Engineer: The target is the Gamma-glutamylcyclotransferase AIG2-like domain-containing protein, and the binder is an 88-residue minibinder.
Target sequence: MFAIVYGTLKQGHSNNGILKNSKFVVGGVVRGFKLYYAGFPVAAPSEGDCIKVEVWDIGNPENDKTATETLQRLDWLEGYREDAPDGSMYLRKPVTVFTDDGGRVEGQMYVGNSRSWRDFKAMREMGKDETGIYQWP
Starting binder sequence: SRLLAILAANPGLDARETMDEIGRFVGENLFNRAPEGGRTVEDYEEVISDLRDARAAQTDPRVREYLDVLIDANELFLRIFRRQLAER

The two are predicted to dock like this:
Amino acid sequence: MFAIVYGTLKQGHSNNGILKNSKFVVGGVVRGFKLYYAGFPVAAPSEGDCIKVEVWDIGNPENDKTATETLQRLDWLEGYREDAPDGSMYLRKPVTVFTDDGGRVEGQMYVGNSRSWRDFKAMREMGKDETGIYQWP
Amino acid sequence: SRLLAILAANPGLDARETMDEIGRFVGENLFNRAPEGGRTVEDYEEVISDLRDARAAQTDPRVREYLDVLIDANELFLRIFRRQLAER
């Protein structure tokens, strides 16, 4: 399973330790999203926009205890409940990553839950980099 | 209120700069900390109280709406955090 991270879980950021038993694979971009700033990054759907991400291999949560524990800690951090997703802070969603080496991978990314939050338009947008891509510094 | 003191110390900020200061305050007092061992229920409660105090003092509708979003989000996060602590 690939975990797709764009915020505090990135290398050198405050929550990266959750991925200590996982492997960084490659950087890339996810299309169709922008980032909001609310003291923390929030990815939200936005046609024509892209966000900068990292791809992490966490192993197979279905049959590896370490991978199961990593996924549980990610879900705990992001406030995601699989059995009650509408009450979650973030939703874990499948996304396609266009990798820096020119390939594609499918992974899971945590996005803002518009069903539990107010309209994201009131949040402050992150700045884009010099190529027009949203990035959490 | 810690957030009111920060904003009072910076009276010349426009709405964008005010929202940046509010976001920085929330990050520094909550989300830049590890949730396990680095955050408490009191941290959430104090940040929410600070946000409400700031909201009561702000007149710019963009800043007030931003504070409303942050208050609602952090109240949800606190409910989830309490439930997560209780399930351990």
């Amino acid at each position: 399973m690939f975990a797709i991270v764009y915020g505090t879980l990135k290398q050198g950021h405050s929550n990266n330790g959750i991925l200590k038993n996982s492997k960084f694979v490659v950087g890339g971009v996810v299309r169709g999203f922008k980032l909001y700033y609310a003291g923390f990054p929030v990815a939200a759907p936005s046609e024509g926009d892209c966000i900068k991400v990292e791809v992490w291999d966490i192993g197979n949560p279905e049959n590896d205890k370490t991978a199961t524990e990593t996924l549980q800690r990610l879900d705990w951090l992001e406030g995601y409940r699989e059995d009650a997703p509408d009450g979650s802070m973030y939703l874990r969603k499948p996304v396609t990553v266009f990798t820096d080496d020119g390939g594609r991978v499918e992974g899971q990314m945590y996005v803002g839950n518009s069903r539990s939050w107010r309209d994201f338009k009131a949040m402050r947008e992150m700045g884009k980099d010099e190529t027009g891509i949203y990035q959490w510094p | 209120s810690r957030l009111l003191a920060i904003l009072a110390a910076n009276p010349g900020l426009d709405a964008r700069e005010t929202m940046d200061e509010i976001g920085r305050f929330v990050g520094e007092n909550l989300f830049n900390r590890a949730p396990e061992g680095g955050r408490t229920v009191e941290d959430y409660e104090e940040v929410i109280s600070d946000l409400r105090d700031a909201r009561a003092a702000q007149t710019d509708p963009r800043v007030r709406e931003y504070l409303d979003v942050l208050i609602d989000a952090n109240e949800l996060f606190l409910r989830i955090f309490r439930r997560q602590l209780a399930e351990r």

Analyst: Both the structures and the outcomes are computed, not measured: each mutation is judged on a predicted model of the complex and on how well its interface scores.

Engineer: The first trial is R39K. R39 sits in a binder loop and only grazes the target's L77. Does the mutation weaken or strengthen the grip of this binder on the target?

Analyst: Neither; the predicted grip is essentially unchanged, so the starting design remains the working design. K39 has no lasting contact with the target. Nearby, the binder's P35 lets go of W76 and L77, and E36 lets go of W76. The swap keeps the positive charge at a spot that touched little to begin with, which probably explains the flat result.

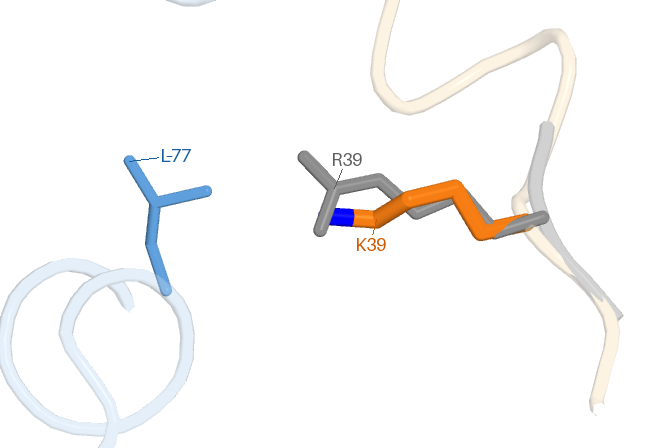
R39K, with the old side chain in gray, the new one in orange and the target's L77 in blue. These views use one predicted model apiece and draw its polar contacts as dashes; the text counts only contacts that most of the models share.

Engineer: Next is R16E, in helix 2 of the binder. R16 lies against the target's R124, so two positive charges sit close together. Can I order R16E without worrying about losing binding?

Analyst: Yes, binding is expected to hold steady, though not to improve, and the working design stays as it is. E16 forms a salt bridge with R124, while P35 and E36 lose their contacts with W76 and P35 also leaves L77. Swapping repulsion for attraction looks favorable on charge alone, so the contacts don't fully explain why there is no gain. The losses nearby may offset it.

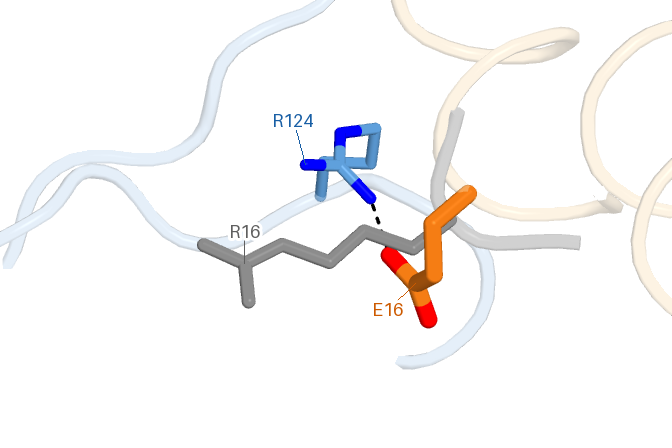
R16E beside the target's R124.

Engineer: Now Q84R, in helix 4. The side chain of Q84 hydrogen-bonds to the backbone of the target's W76 and also rests against that residue. If you tried Q84R in the binder, what outcome for binding would you anticipate?

Analyst: A decline, by the predictions, so Q84 stays. The model does not place R84 with any confidence, so there are no new contacts to interpret. A likely factor is the loss of glutamine's hydrogen bond to W76, but that remains a guess.

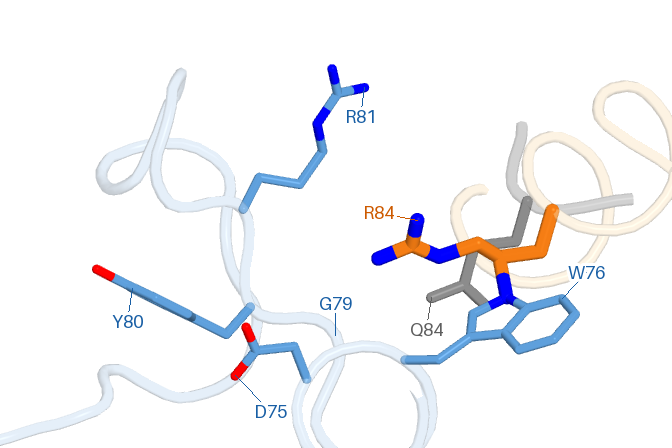
Q84R, with the target's D75, W76, G79, Y80 and R81.

Engineer: Trial four is E36D, in a binder loop. E36 makes a salt bridge with the target's R73 and lies against W76. Would the shorter acid weaken or strengthen the grip?

Analyst: Neither; the modelled grip barely changes, and the working design is kept. D36 reaches nothing on the target consistently, and P35 again loses W76 and L77. Aspartate carries the same charge on a shorter side chain, which may be why the salt bridge goes. The flat outcome suggests that this bridge contributes little in the model.

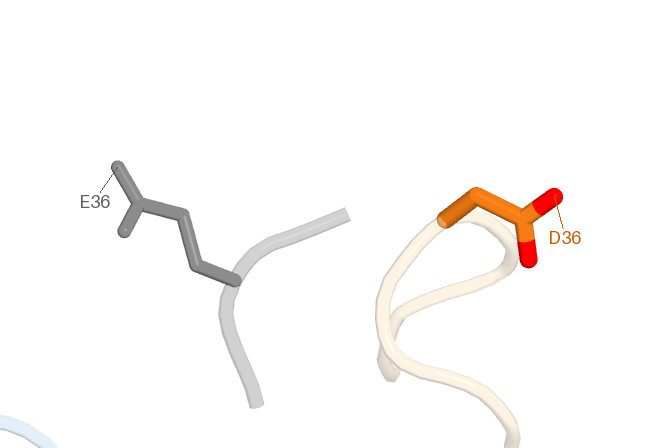
E36D, with the old binder laid onto the new pose and no target residue close enough to be drawn.

Engineer: Then E87R, near the end of helix 4. E87 forms a salt bridge with the target's R81. Can I order it without worrying about losing binding?

Analyst: No, binding is predicted to drop, and E87 stays. R87 makes no lasting contact with the target. The mutation replaces an attractive pair with two positive charges, and that reversal is the likely reason.

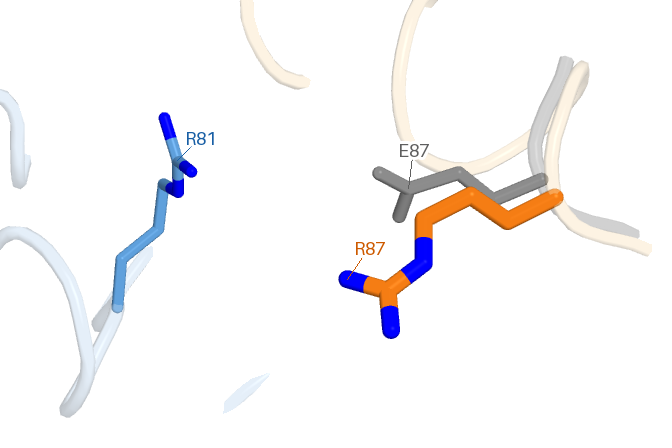
E87R near the target's R81.

Engineer: D20Q is next, in helix 2. D20 forms a salt bridge with the target's R124 and lies against it. What outcome for binding would you anticipate?

Analyst: A decline, according to the model, so the mutation is not carried forward. Q20 makes only slight contact with Y37 and R124. Elsewhere, P35 picks up the target's N15, while R16 loses R124 and E36 loses W76. Glutamine is polar but uncharged, so it cannot replace the salt bridge, and that probably accounts for the result.

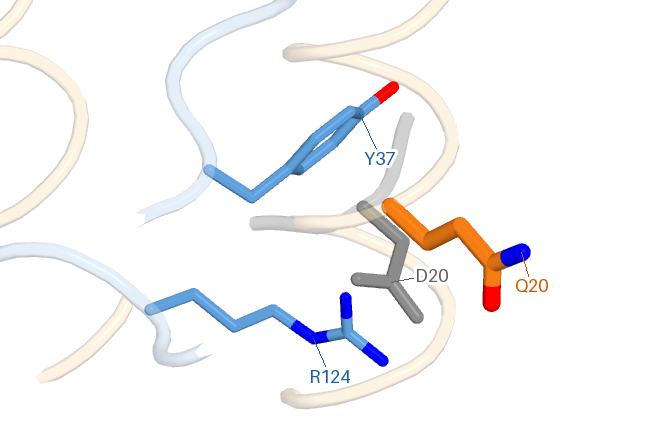
D20Q, with the target's Y37 and R124.

Engineer: The seventh trial is F77M, in helix 4. F77 nestles among the target's F40, M89 and W117. Does methionine weaken or strengthen the grip?

Analyst: Neither; the computed grip is about the same, and F77 remains in the working design. M77 still covers F40 and M89 but gives up W117. The backbone of F31 gains a hydrogen bond to S14, while P35 loses W76 and L77. Methionine is also large and greasy, which may be why it stands in adequately here.

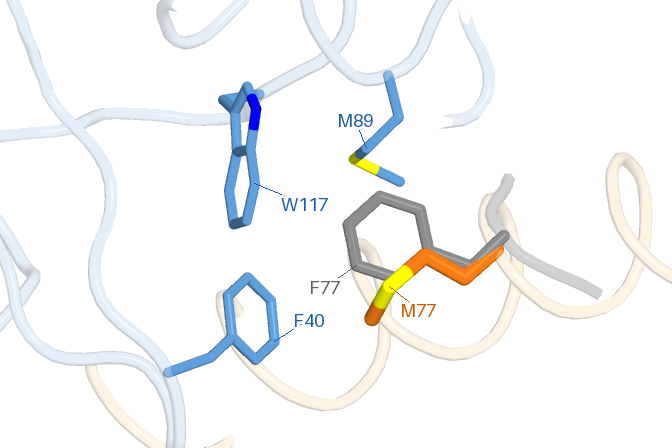
F77M against the target's F40, M89 and W117.

Engineer: Now E65D, in helix 4, where E65 rests against the target's A122. Can I order E65D without worrying about losing binding?

Analyst: Yes, binding should improve in the predictions, and E65D joins the working design. D65 only just meets A122, so the improvement comes with less direct contact, not more. The contacts don't explain it.

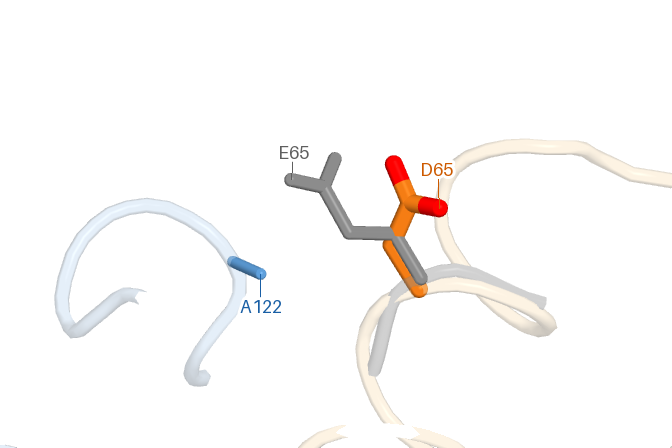
E65D, with the target's A122.

Engineer: On top of that comes F31W. F31 is in a binder loop and lies against the target's F40. What outcome would you anticipate?

Analyst: An improvement, by prediction, and F31W is carried forward too. W31 keeps the contact with F40. R88 gains W76, while D20 no longer rests against R124 and F77 moves off F40. Tryptophan offers a larger aromatic surface to an aromatic partner, which is a reasonable explanation.

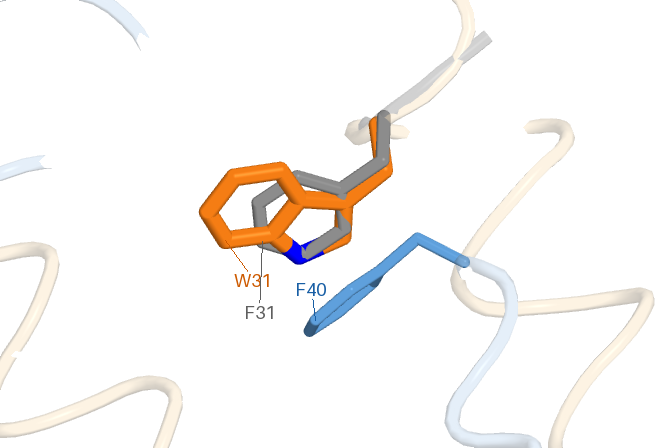
F31W at the target's F40.

Engineer: L76F comes next, in helix 4. In the current model L76 touches the target's M89 and S116. Does a larger ring weaken or strengthen the grip?

Analyst: Neither; the expected change is negligible, and L76 stays for now. F76 holds M89 and S116 and adds G87. D72 regains R118, but R88 loses W76. The extra size brings more contact without a predicted benefit, perhaps because the loss elsewhere cancels it.

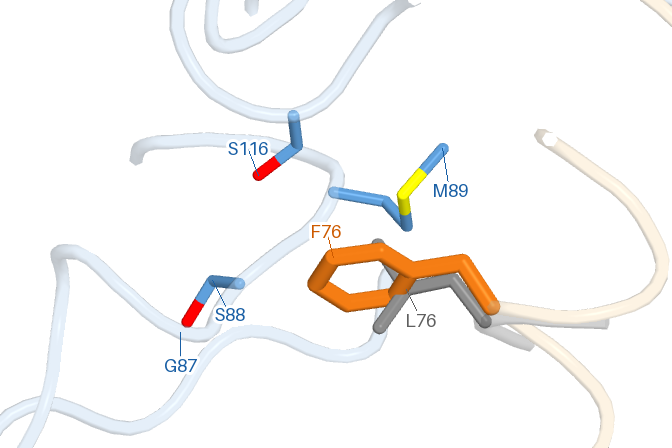
L76F, with the target's G87, S88, M89 and S116.

Engineer: E36D gets another trial, this time in the updated working design, where E36 has no lasting contact with the target. Can I order it without worrying about losing binding?

Analyst: Yes, binding should hold steady in the model, and the working design does not change. D36 doesn't engage the target either, and R88 loses W76. With the same charge and no partner before or after, little change is unsurprising.

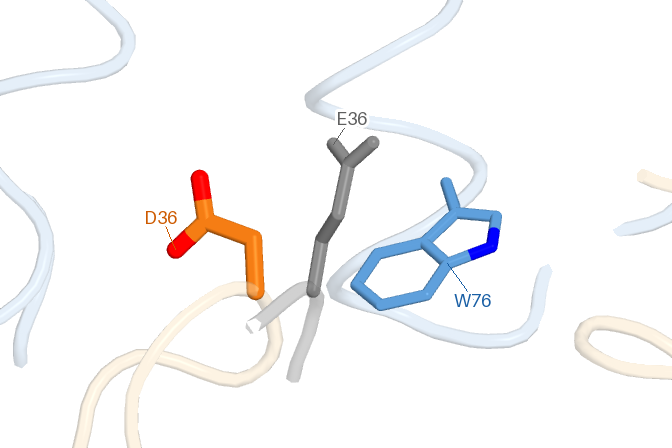
E36D in the updated design, with the target's W76.

Engineer: Back to position 77 with F77I. F77 now lies against the target's M89 and Y90. What outcome for binding would you anticipate?

Analyst: A decline is predicted, so F77 stays. I77 keeps M89 but loses Y90, while P35 gains S14. Isoleucine is greasy but shorter than either phenylalanine or methionine, so it probably fills this spot less well.

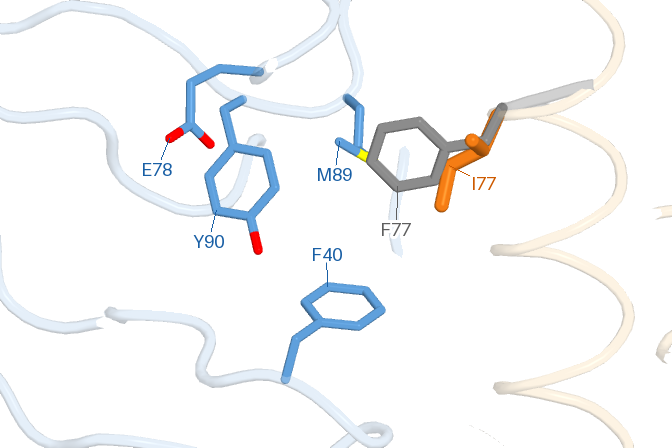
F77I, with the target's F40, E78, M89 and Y90.

Engineer: Q84V returns to position 84. Q84 now hydrogen-bonds to both the backbone and the side chain of the target's W76, and rests against it. Does valine weaken or strengthen the grip?

Analyst: It weakens it, in the predictions, and the mutation is dropped. V84 still lies against W76 but cannot form hydrogen bonds through its side chain. F77 gains E78 and I80 gains G79, evidently without making up the difference. The lost hydrogen bonds are the likely cause.

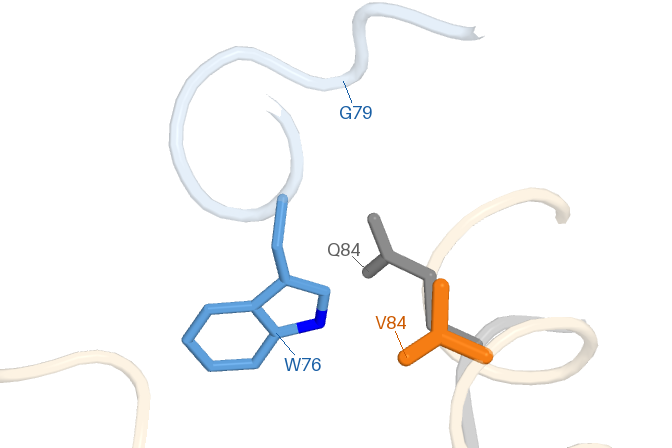
Q84V, with the target's W76 and G79.

Engineer: Trial fourteen is L76H. L76 still touches the target's M89 and S116. Can I order it without worrying about losing binding?

Analyst: Yes, binding should improve according to the model, and L76H enters the working design. H76 keeps both neighbors and adds a hydrogen bond from its side chain to the backbone of G87. F77 regains F40 and W117, though Q84 loses its hydrogen bond to the side chain of W76. Histidine can make a polar contact that leucine and phenylalanine cannot, which may be what helps.

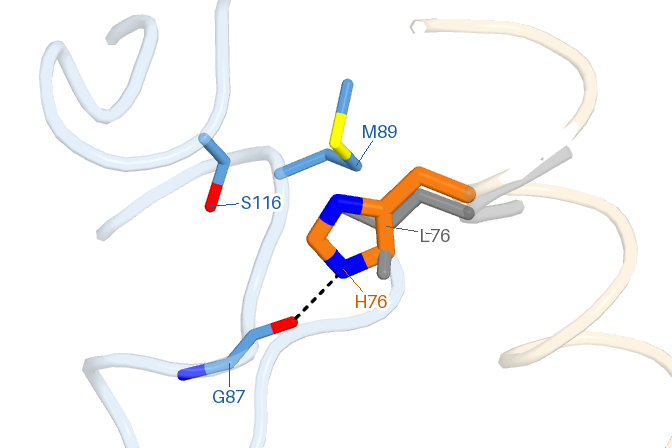
L76H, with the target's G87, M89 and S116.

Engineer: Now I80F, also in helix 4. I80 just brushes the target's G79, G87 and M89. What outcome would you anticipate?

Analyst: A large decline, by prediction, so I80 stays. F80 presses against D86 and G87, and P35 gains I18. In exchange, P35 loses L77, F77 loses F40, and Q84 loses its hydrogen bond to the backbone of W76. The bulkier ring probably disturbs the contacts around it.

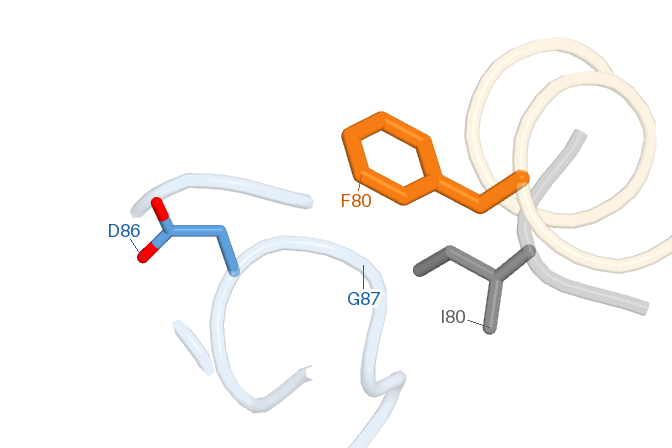
I80F, with the old binder laid onto the new pose and the target's D86 and G87 drawn.

Engineer: E46R is in helix 3, where E46 has no lasting contact with the target. Does reversing its charge weaken or strengthen the grip?

Analyst: Neither; the predicted grip is essentially the same, and E46 is kept. R46 doesn't engage the target either, though P35 loses W76 and L77. A position without a partner probably has little direct influence.

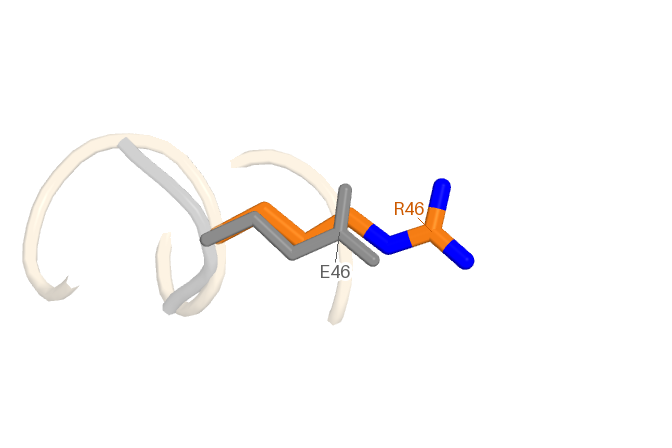
E46R, with no target residue close enough to be drawn.

Engineer: R16A revisits helix 2. R16 still lies against the target's R124, positive beside positive. Can I order R16A without worrying about losing binding?

Analyst: Yes, binding is expected to improve, and R16A joins the working design. A16 barely reaches R124, and P35 loses W76 and L77. Removing the like charge is a plausible reason, although R16E removed it too and brought no predicted gain in the earlier design.

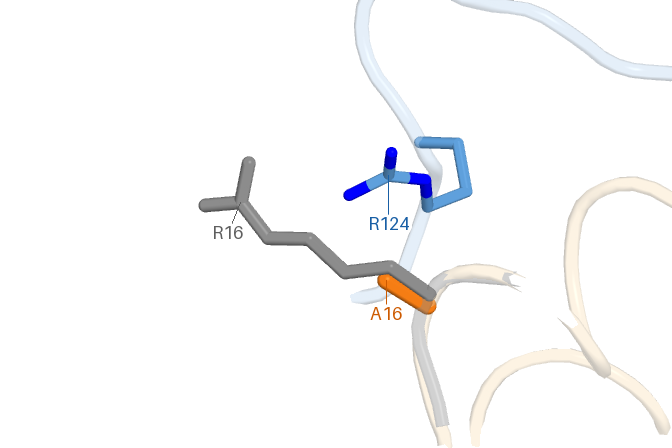
R16A, with the target's R124.

Engineer: F77D puts an acid at position 77, where F77 now meets the target's F40, M89, Y90 and W117. What outcome for binding would you anticipate?

Analyst: A large decline in the model, so F77 stays. D77 keeps only M89. P35 regains W76 and L77, and H76 hydrogen-bonds to S116, but V69 loses W117 and Q84 loses its hydrogen bond to the W76 backbone. A small, charged side chain is a poor match for such a greasy, aromatic surface.

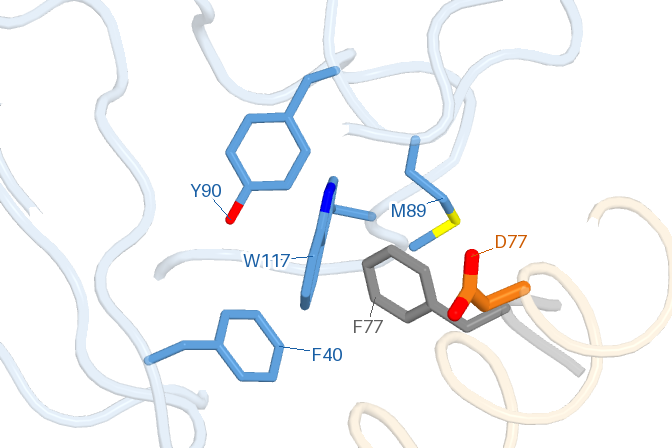
F77D, with the target's F40, M89, Y90 and W117.

Engineer: And G23D, in helix 2? G23 sits close to the target's Y37, A38 and G39 with only light contact. Does the mutation weaken or strengthen the grip?

Analyst: It weakens it greatly, by prediction, and G23 is kept. D23 lies against Y37 and A38 and even forms a salt bridge with R124. M19 gains a backbone hydrogen bond to R124, Y66 reaches R124, and V69 reaches A122. However, R24 and Y66 both lose their hydrogen bonds to Y37, and D68 leaves R118. Adding a side chain where glycine has none probably disrupts this close approach.

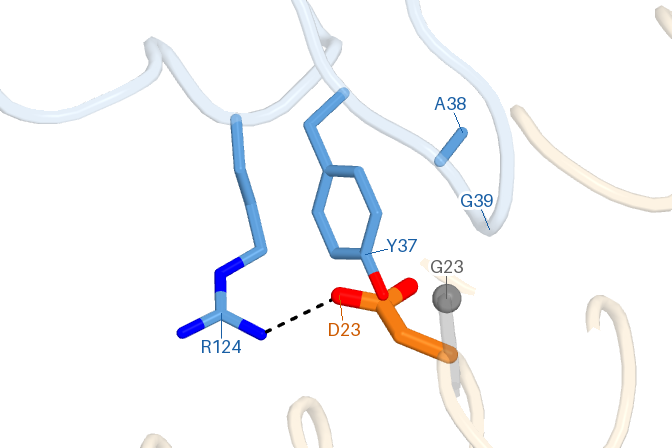
G23D, with the target's Y37, A38, G39 and R124.

Engineer: So which design is the overall best?

Analyst: The working design after R16A, which combines E65D, F31W, L76H and R16A. It is predicted to bind far better than the starting design, and its modelled interface is confident.
Final binder sequence: SRLLAILAANPGLDAAETMDEIGRFVGENLWNRAPEGGRTVEDYEEVISDLRDARAAQTDPRVRDYLDVLIDANEHFLRIFRRQLAER

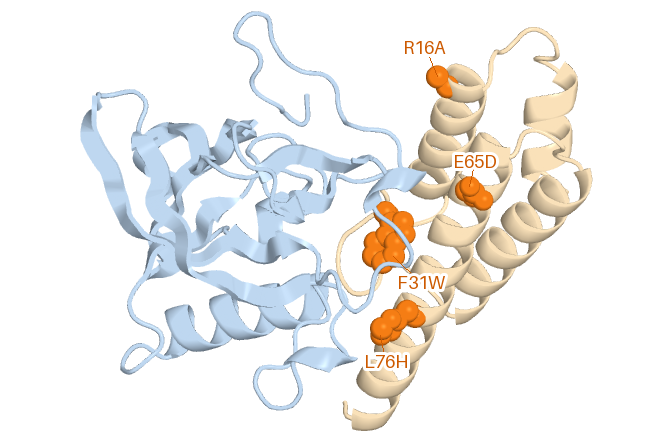
The whole final complex, with the target in pale blue, the binder in pale orange and the side chains that differ from the start as orange spheres.

Engineer: What does this target want from a binder?

Analyst: The predictions favor a large, greasy side chain at position 77, facing F40, M89, Y90 and W117. Phenylalanine suits it and methionine held level in an earlier design, but isoleucine fell short and aspartate did much worse. At position 31, a broad aromatic against F40 is favored, with tryptophan ahead of phenylalanine.

Position 84 wants glutamine, whose side chain hydrogen-bonds to the W76 backbone; neither arginine nor valine replaces it. Position 76 favors histidine, which adds a polar link to G87, whereas extra bulk from phenylalanine brought nothing.

Charge matters beside the target's arginines. The predictions favor an acid at position 20 facing R124 and another at position 87 facing R81. At position 16, alanine is preferred to arginine, but glutamate gave no gain, so an added salt bridge is not automatically a benefit.

Space matters too. Keep glycine at position 23 and avoid phenylalanine at position 80. Aspartate is favored at position 65, for reasons the contacts don't show. The changes tried at positions 36, 39 and 46 made little difference, so those positions look more tolerant. P35's contacts with W76 and L77 come and go without tracking the outcome, so they are a poor guide on their own.